# Fitting a minibinder to a DUF1670 protein

A methionine sits in the middle of a helical surface on a DUF1670 domain-containing protein from Methanomicrobiales. To one side of it lie mostly small or nonpolar residues, and to the other an aspartate, a threonine and a pair of arginines. Our 65-residue minibinder lies across this mixed surface.

Target sequence: MHATLATTLRNRYSAGLPQARTTIYAGSPVNYRSFPMIMTPPIKEDQLAEILLRSDGVLTRARMINASLRLLGINCSELDTLAGAGSVQLASVQEMSRSKNRSDLRTALTRFRMTVMTLRDAYRDILVREDLPGETAQGVLSVAQSLDVTAVKAAIA

Starting binder: MSKKEKLRKALLDEFEKTFEEKKKRYKDKSDEEIQKMLISEIKEMNDPEIREIALEIFKENFKAL

The predicted pose of the binder on its target:
Amino acid sequence: MHATLATTLRNRYSAGLPQARTTIYAGSPVNYRSFPMIMTPPIKEDQLAEILLRSDGVLTRARMINASLRLLGINCSELDTLAGAGSVQLASVQEMSRSKNRSDLRTALTRFRMTVMTLRDAYRDILVREDLPGETAQGVLSVAQSLDVTAVKAAIA
Amino acid sequence: MSKKEKLRKALLDEFEKTFEEKKKRYKDKSDEEIQKMLISEIKEMNDPEIREIALEIFKENFKAL
């Protein structure tokens, strides 16, 4: 009966909150294994609400860093398009979460996750291709890291 | 126009657009609540110059605080 607990544990977080969830990409399912019971995952609606709020904040920071990149002469048209698409898709995720239609929600989250991953990769490309001032490079790296975390969280919901 | 002033103008433009978008997304939140959301998000910026300038913009435009 508990054979599916491993799958449920992949999506869970402990009260100790794995803020070091940056290791999720490395395939560290420790929090996953420490969640041994079947339940509605730790309130998926609350988890989703947090993801939406955090994602919105990351996209805001992305748009602010794009302003700085533009002043350095970097072409930000792709970055701005992706950030805008991400914002639209995030609004769609929010709407689908209210409808409780799981198929539509999953589709919206997948679309959003793909856009976020593309934006993350675009920032990573800029970090490799451009000789950014140190503070700007740190800001871009921070946004790319936050987008990576966002993409992981969107896949779990 | 200095580099700082150019960045400030660019950030102000982005800030105004982002604020209006959040008002549409969070219809249940007051303007003041949305302003606090933006402040919190900007404080997480890992670019000190952007953070400093954006917070200055807030101080100049927050009359309800």

The structures and binding effects described here come from computation, not from experiment. Target residues are labelled as such, and all others belong to the binder.

At the start, L11, F15, M45 and I50 surround that methionine, the target's M64. K22 and R25 form salt bridges with target D56, while E14 and E21 pair with target R63. Each variant is made from, and compared with, the working design, meaning the best so far.

## E41Q

E41Q, in helix 2, is predicted to improve binding. The glutamate hydrogen-bonds to target T60 but holds a negative charge near target D56. Glutamine has similar reach and a neutral amide that can donate hydrogen bonds. It bonds to the target's D56 and T60 and adds a backbone hydrogen bond with target R61, so a repulsion probably gives way to an attraction. Q41 enters the working design.

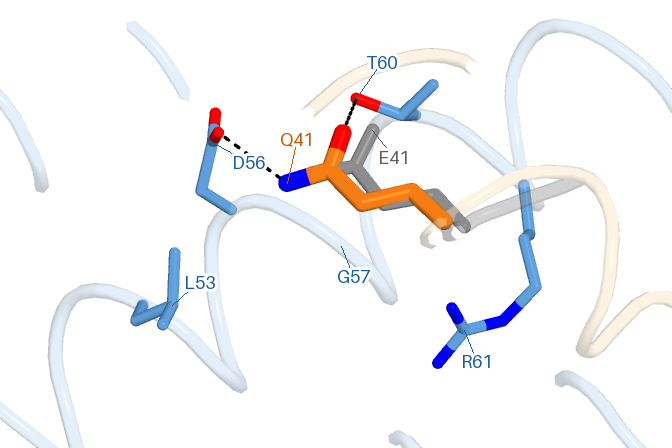
E41Q, with the old side chain in gray, the new one in orange, and target L53, D56, G57, T60 and R61 in blue. The close-ups each come from a single predicted structure, whose polar contacts are dashed; the text counts only contacts that most of the models share.

## L38E and Q41R

Together, L38E and Q41R in helix 2 rank worse. R41 forms a salt bridge with target D56 and bonds to the backbone of target L53, but gives up the hydrogen bonds to target T60 and R61. Meanwhile, E38 brings a negative charge back beside target D56. Either change could be responsible.

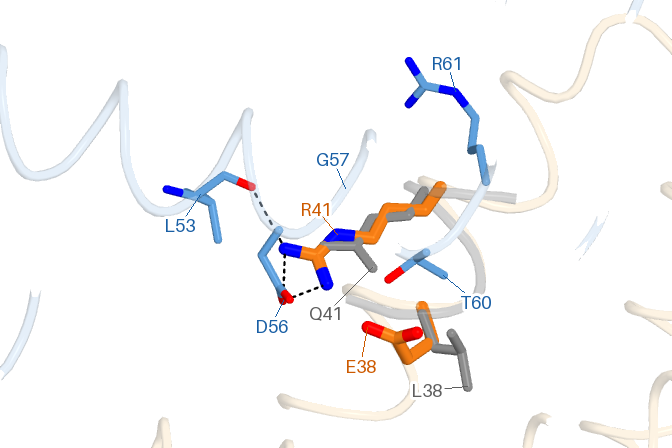
Q41R and L38E beside target L53, D56, G57, T60 and R61.

## E14Y

In helix 1, E14Y brings a predicted loss. Tyrosine lies against the target's T60, R63 and M64, but cannot reproduce glutamate's salt bridges with target R63 and R70. Charge pairing appears to be worth more here than aromatic surface.

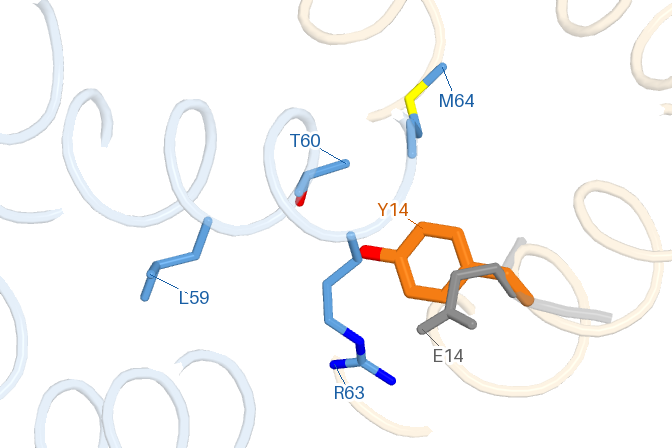
E14Y near target L59, T60, R63 and M64, with the old binder overlaid on the new pose.

## E14D and E44D

The variant with E14D and E44D ranks far worse. Each change keeps the charge but shortens the side chain by one carbon. In helix 2, D44 still pairs with target R61, whereas D14 touches target R63 without forming a salt bridge to it or to target R70. Lost reach at position 14 is a plausible cause, though E44D may contribute.

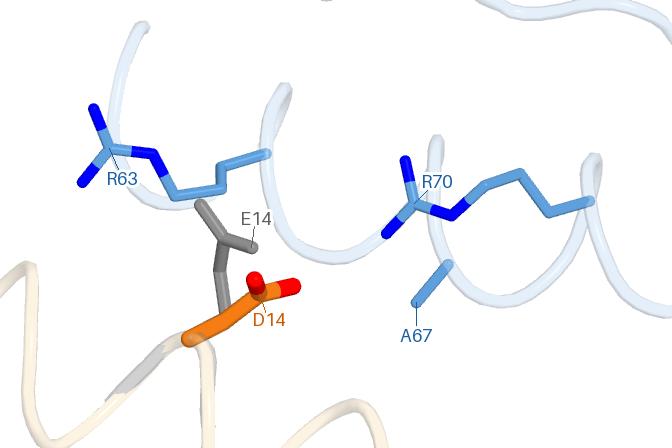
E14D near target R63, A67 and R70, with the old binder overlaid on the new pose.

## Q41N

Q41N is predicted to impair binding. Asparagine rests against the target's G57 and T60, but the hydrogen bonds made by Q41 disappear. The amide apparently needs glutamine's extra carbon to reach its partners.

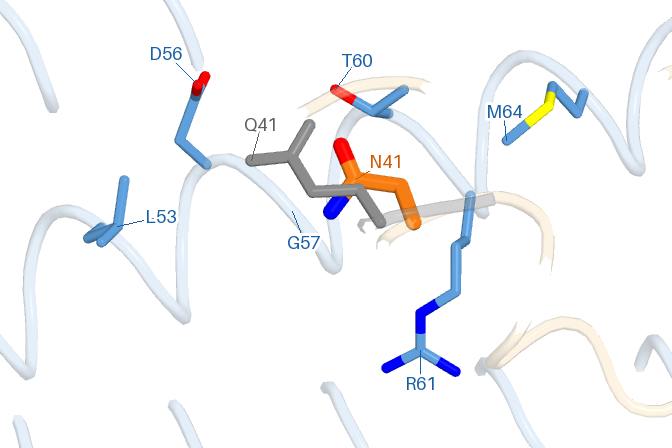
Q41N among target L53, D56, G57, T60, R61 and M64.

## M45F

With M45F, in the loop after helix 2, the design is predicted to bind more weakly. Methionine contacts the target's R61 and M64, while phenylalanine contacts its R61 and I65. The rigid ring may fit against the central methionine less well than a flexible chain does.

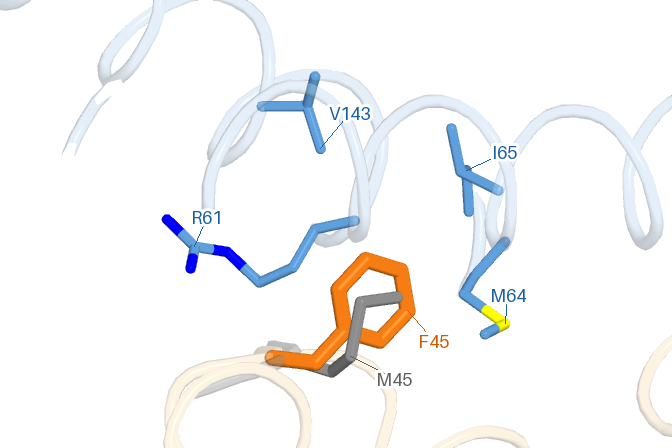
M45F with target R61, M64, I65 and V143.

## T18M

T18M, in helix 1, ranks about the same and is not kept. Threonine only grazes the target's T60, R63 and M64, and the longer methionine settles against them. The added contact brings no clear predicted benefit.

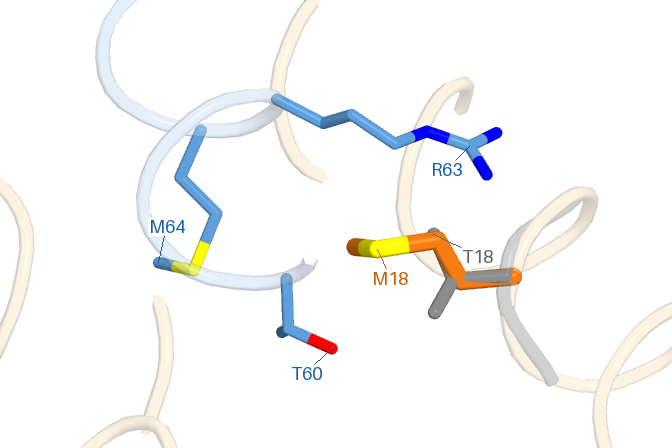
T18M facing target T60, R63 and M64.

## L7M and Q41M

Combining L7M and Q41M gives a predicted loss. In helix 1, M7 covers target S68 and L71 as leucine does. M41 keeps the backbone bond with target R61, but its nonpolar side chain drops the hydrogen bonds to target D56 and T60. That seems the likelier cost, although neither change is tested alone.

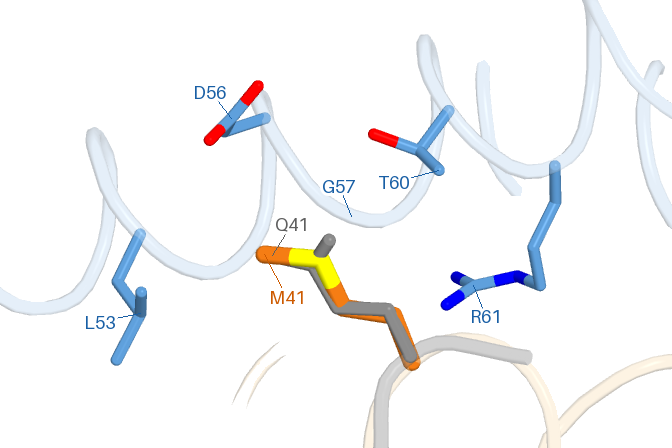
Q41M beside target L53, D56, G57, T60 and R61.

## L7V and K22R

L7V and K22R, both in helix 1, produce a large predicted loss. In the working design, L7 meets target S68 and L71, and K22 engages target D56 and T60. Valine is shorter and arginine bulkier, but this variant cannot be placed reliably on the target, so its contacts offer no explanation.

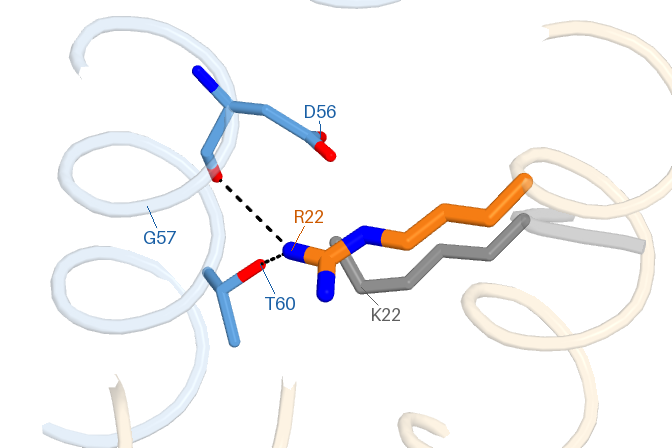
K22R with target D56, G57 and T60.

## L11Y

L11Y, in helix 1, ranks worse. Tyrosine keeps leucine's contact with target M64, reaches target A67 and hydrogen-bonds to target S68. However, K6 loses touch with target L71, and L7 with target S68. The larger ring may make its contacts at its neighbors' expense.

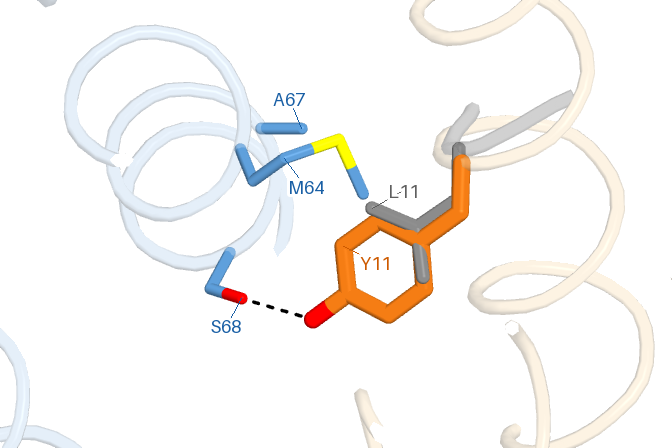
L11Y against target M64, A67 and S68.

## N46H

The loop change N46H leaves predicted binding essentially unchanged. Histidine leans on target S142 just as asparagine does, and the working design stays as it is.

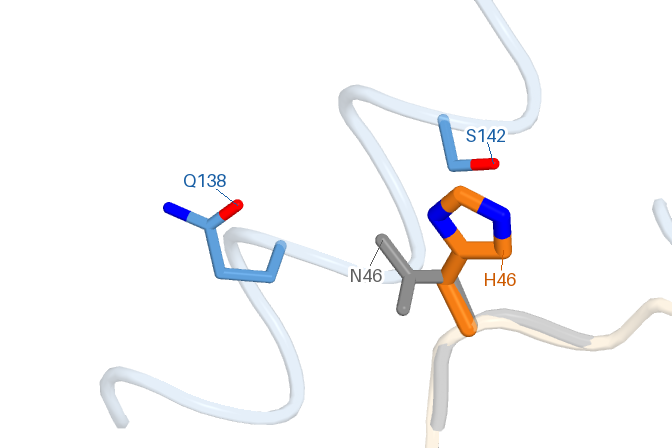
N46H near target Q138 and S142.

## N46K and A54G

Pairing N46K with A54G yields a predicted gain. K46 retains the loop's contact with target S142, and position 54, in helix 3, has no lasting target contact before or after. Elsewhere, E14 slips off target M64. The contacts do not explain the gain, and neither change can be credited alone. Both join Q41 in the working design.

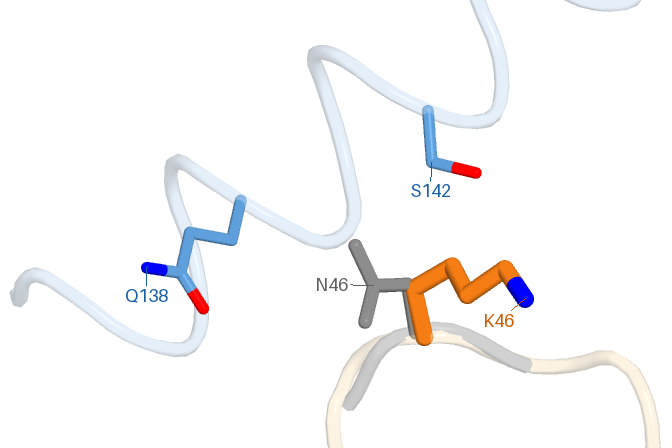
N46K near target Q138 and S142.

## E52D

E52D, in helix 3, makes little difference to the ranking and is set aside. Neither acid makes steady contact with the target, which may be why length matters little here.

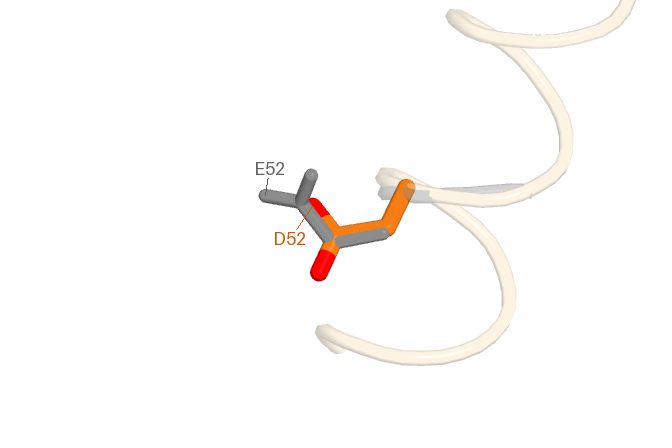
E52D, with no target residue near enough to draw.

## T18L and K36E

T18L with K36E is predicted to bind about as tightly as the working design. L18 rests on target R63, which threonine only brushes, while position 36 in helix 2 stays out of the interface. The binder shifts, and R25 trades its hydrogen bond with the backbone of target S87 for one with target Q94. Neither change is kept.

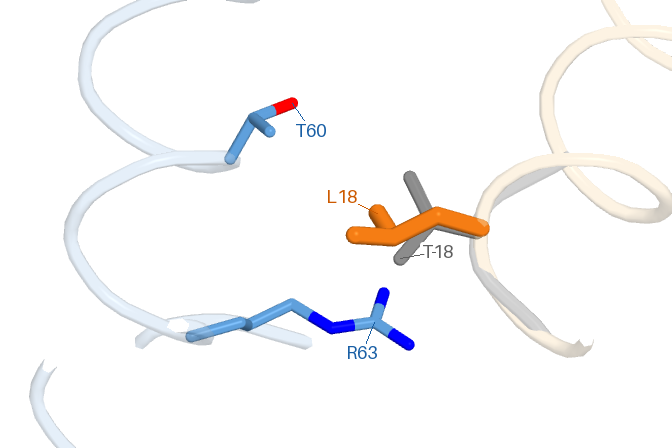
T18L beside target T60 and R63.

## K6E

K6E, early in helix 1, is roughly neutral for predicted binding and is not adopted. Both side chains lie against target L71, suggesting a contact that relies on their carbon stems more than their charge.

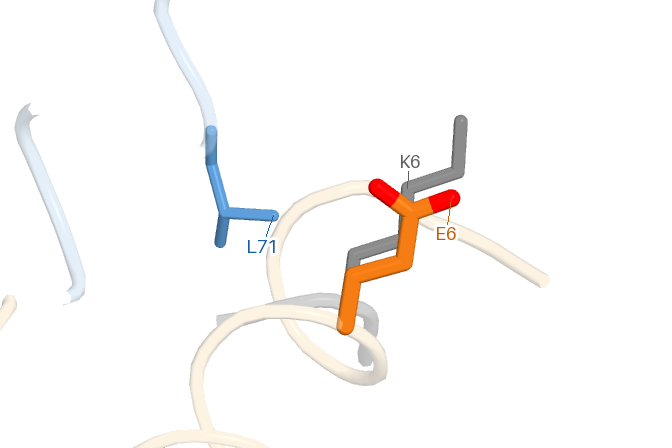
K6E next to target L71.

## K29L and M45I

The loop changes K29L and M45I rank about level with the working design. The binder repositions, and position 29, previously unengaged, meets the target's L9 and R10. I45 keeps target R61 and M64 but not target I65, while F15 and I50 leave target M64. New and lost contacts may offset each other, and the pair is not carried forward.

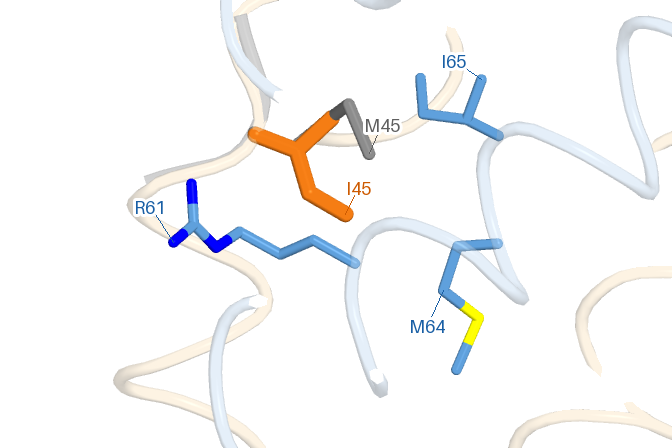
M45I near target R61, M64 and I65, with the old binder overlaid on the new pose.

## E21K

E21K, in helix 1, is predicted to weaken binding. A salt bridge with target R63 becomes a meeting of positive charges. That repulsion may drive the accompanying shift of the binder, in which R25, Y26 and Q41 lose hydrogen bonds to the target.

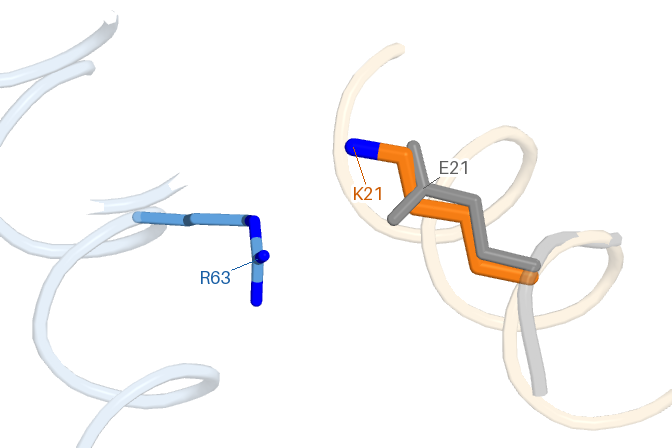
E21K facing target R63.

## L11Y and K17V

With L11Y and K17V in helix 1, the design ranks far worse. Y11 again adds contacts with target A67 and S68 as L7 loses the latter, and the hydrogen bonds from Y26 to target D56 and from Q41 to target R61 go too. Position 17 only skims target R63 either way. Since the working design has changed since the earlier L11Y variant, the larger loss cannot be pinned on K17V.

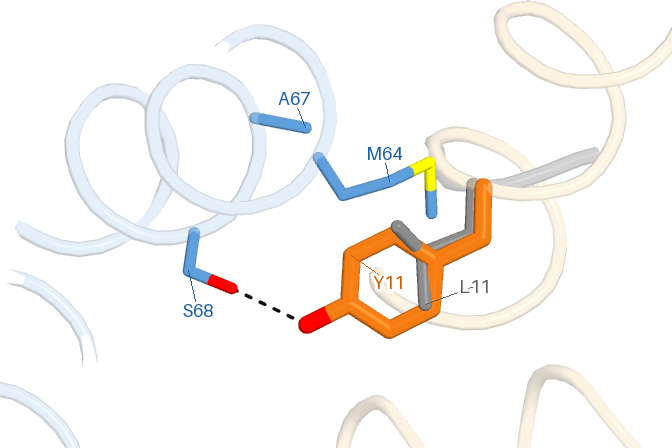
L11Y with target M64, A67 and S68.

## The resulting design

The best design carries E41Q, N46K and A54G. It ranks far better than the start, and its interface is predicted with confidence.

Final binder: MSKKEKLRKALLDEFEKTFEEKKKRYKDKSDEEIQKMLISQIKEMKDPEIREIGLEIFKENFKAL

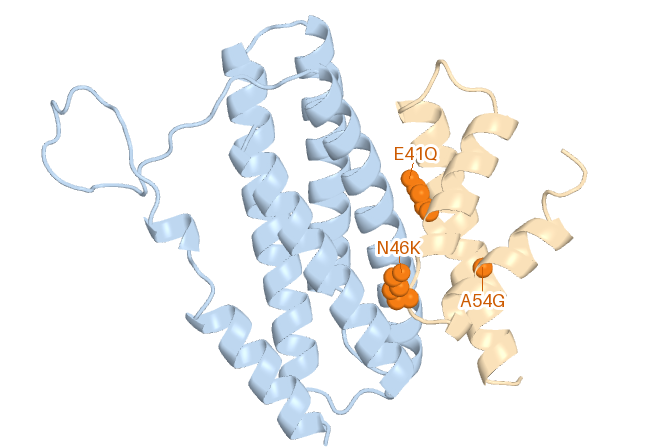
The whole final complex, with the target in pale blue, the binder in pale orange and side chains that differ from the start as orange spheres.

## What this target wants from a binder

The predictions favor a nonpolar cradle for target M64, built from L11, F15, I42, M45 and I50, with L7 covering target S68 and L71. Leucine at 11 and methionine at 45 fare better than the aromatic rings tried there.

Around target D56 and T60, they favor the hydrogen-bond donors K22, R25, Y26 and Q41, with glutamine apparently offering the best mix of length and polarity at 41. The target's R61, R63 and R70 are matched by the glutamates E14, E21 and E44. K46 and G54 are favored as a pair, for unclear reasons, while the changes tried at 6, 18 and 52 matter little.

On this computed evidence, avoid placing like charges beside target D56 or R63, shortening the side chains at 41 or probably 14, and adding bulk that costs neighboring residues their contacts.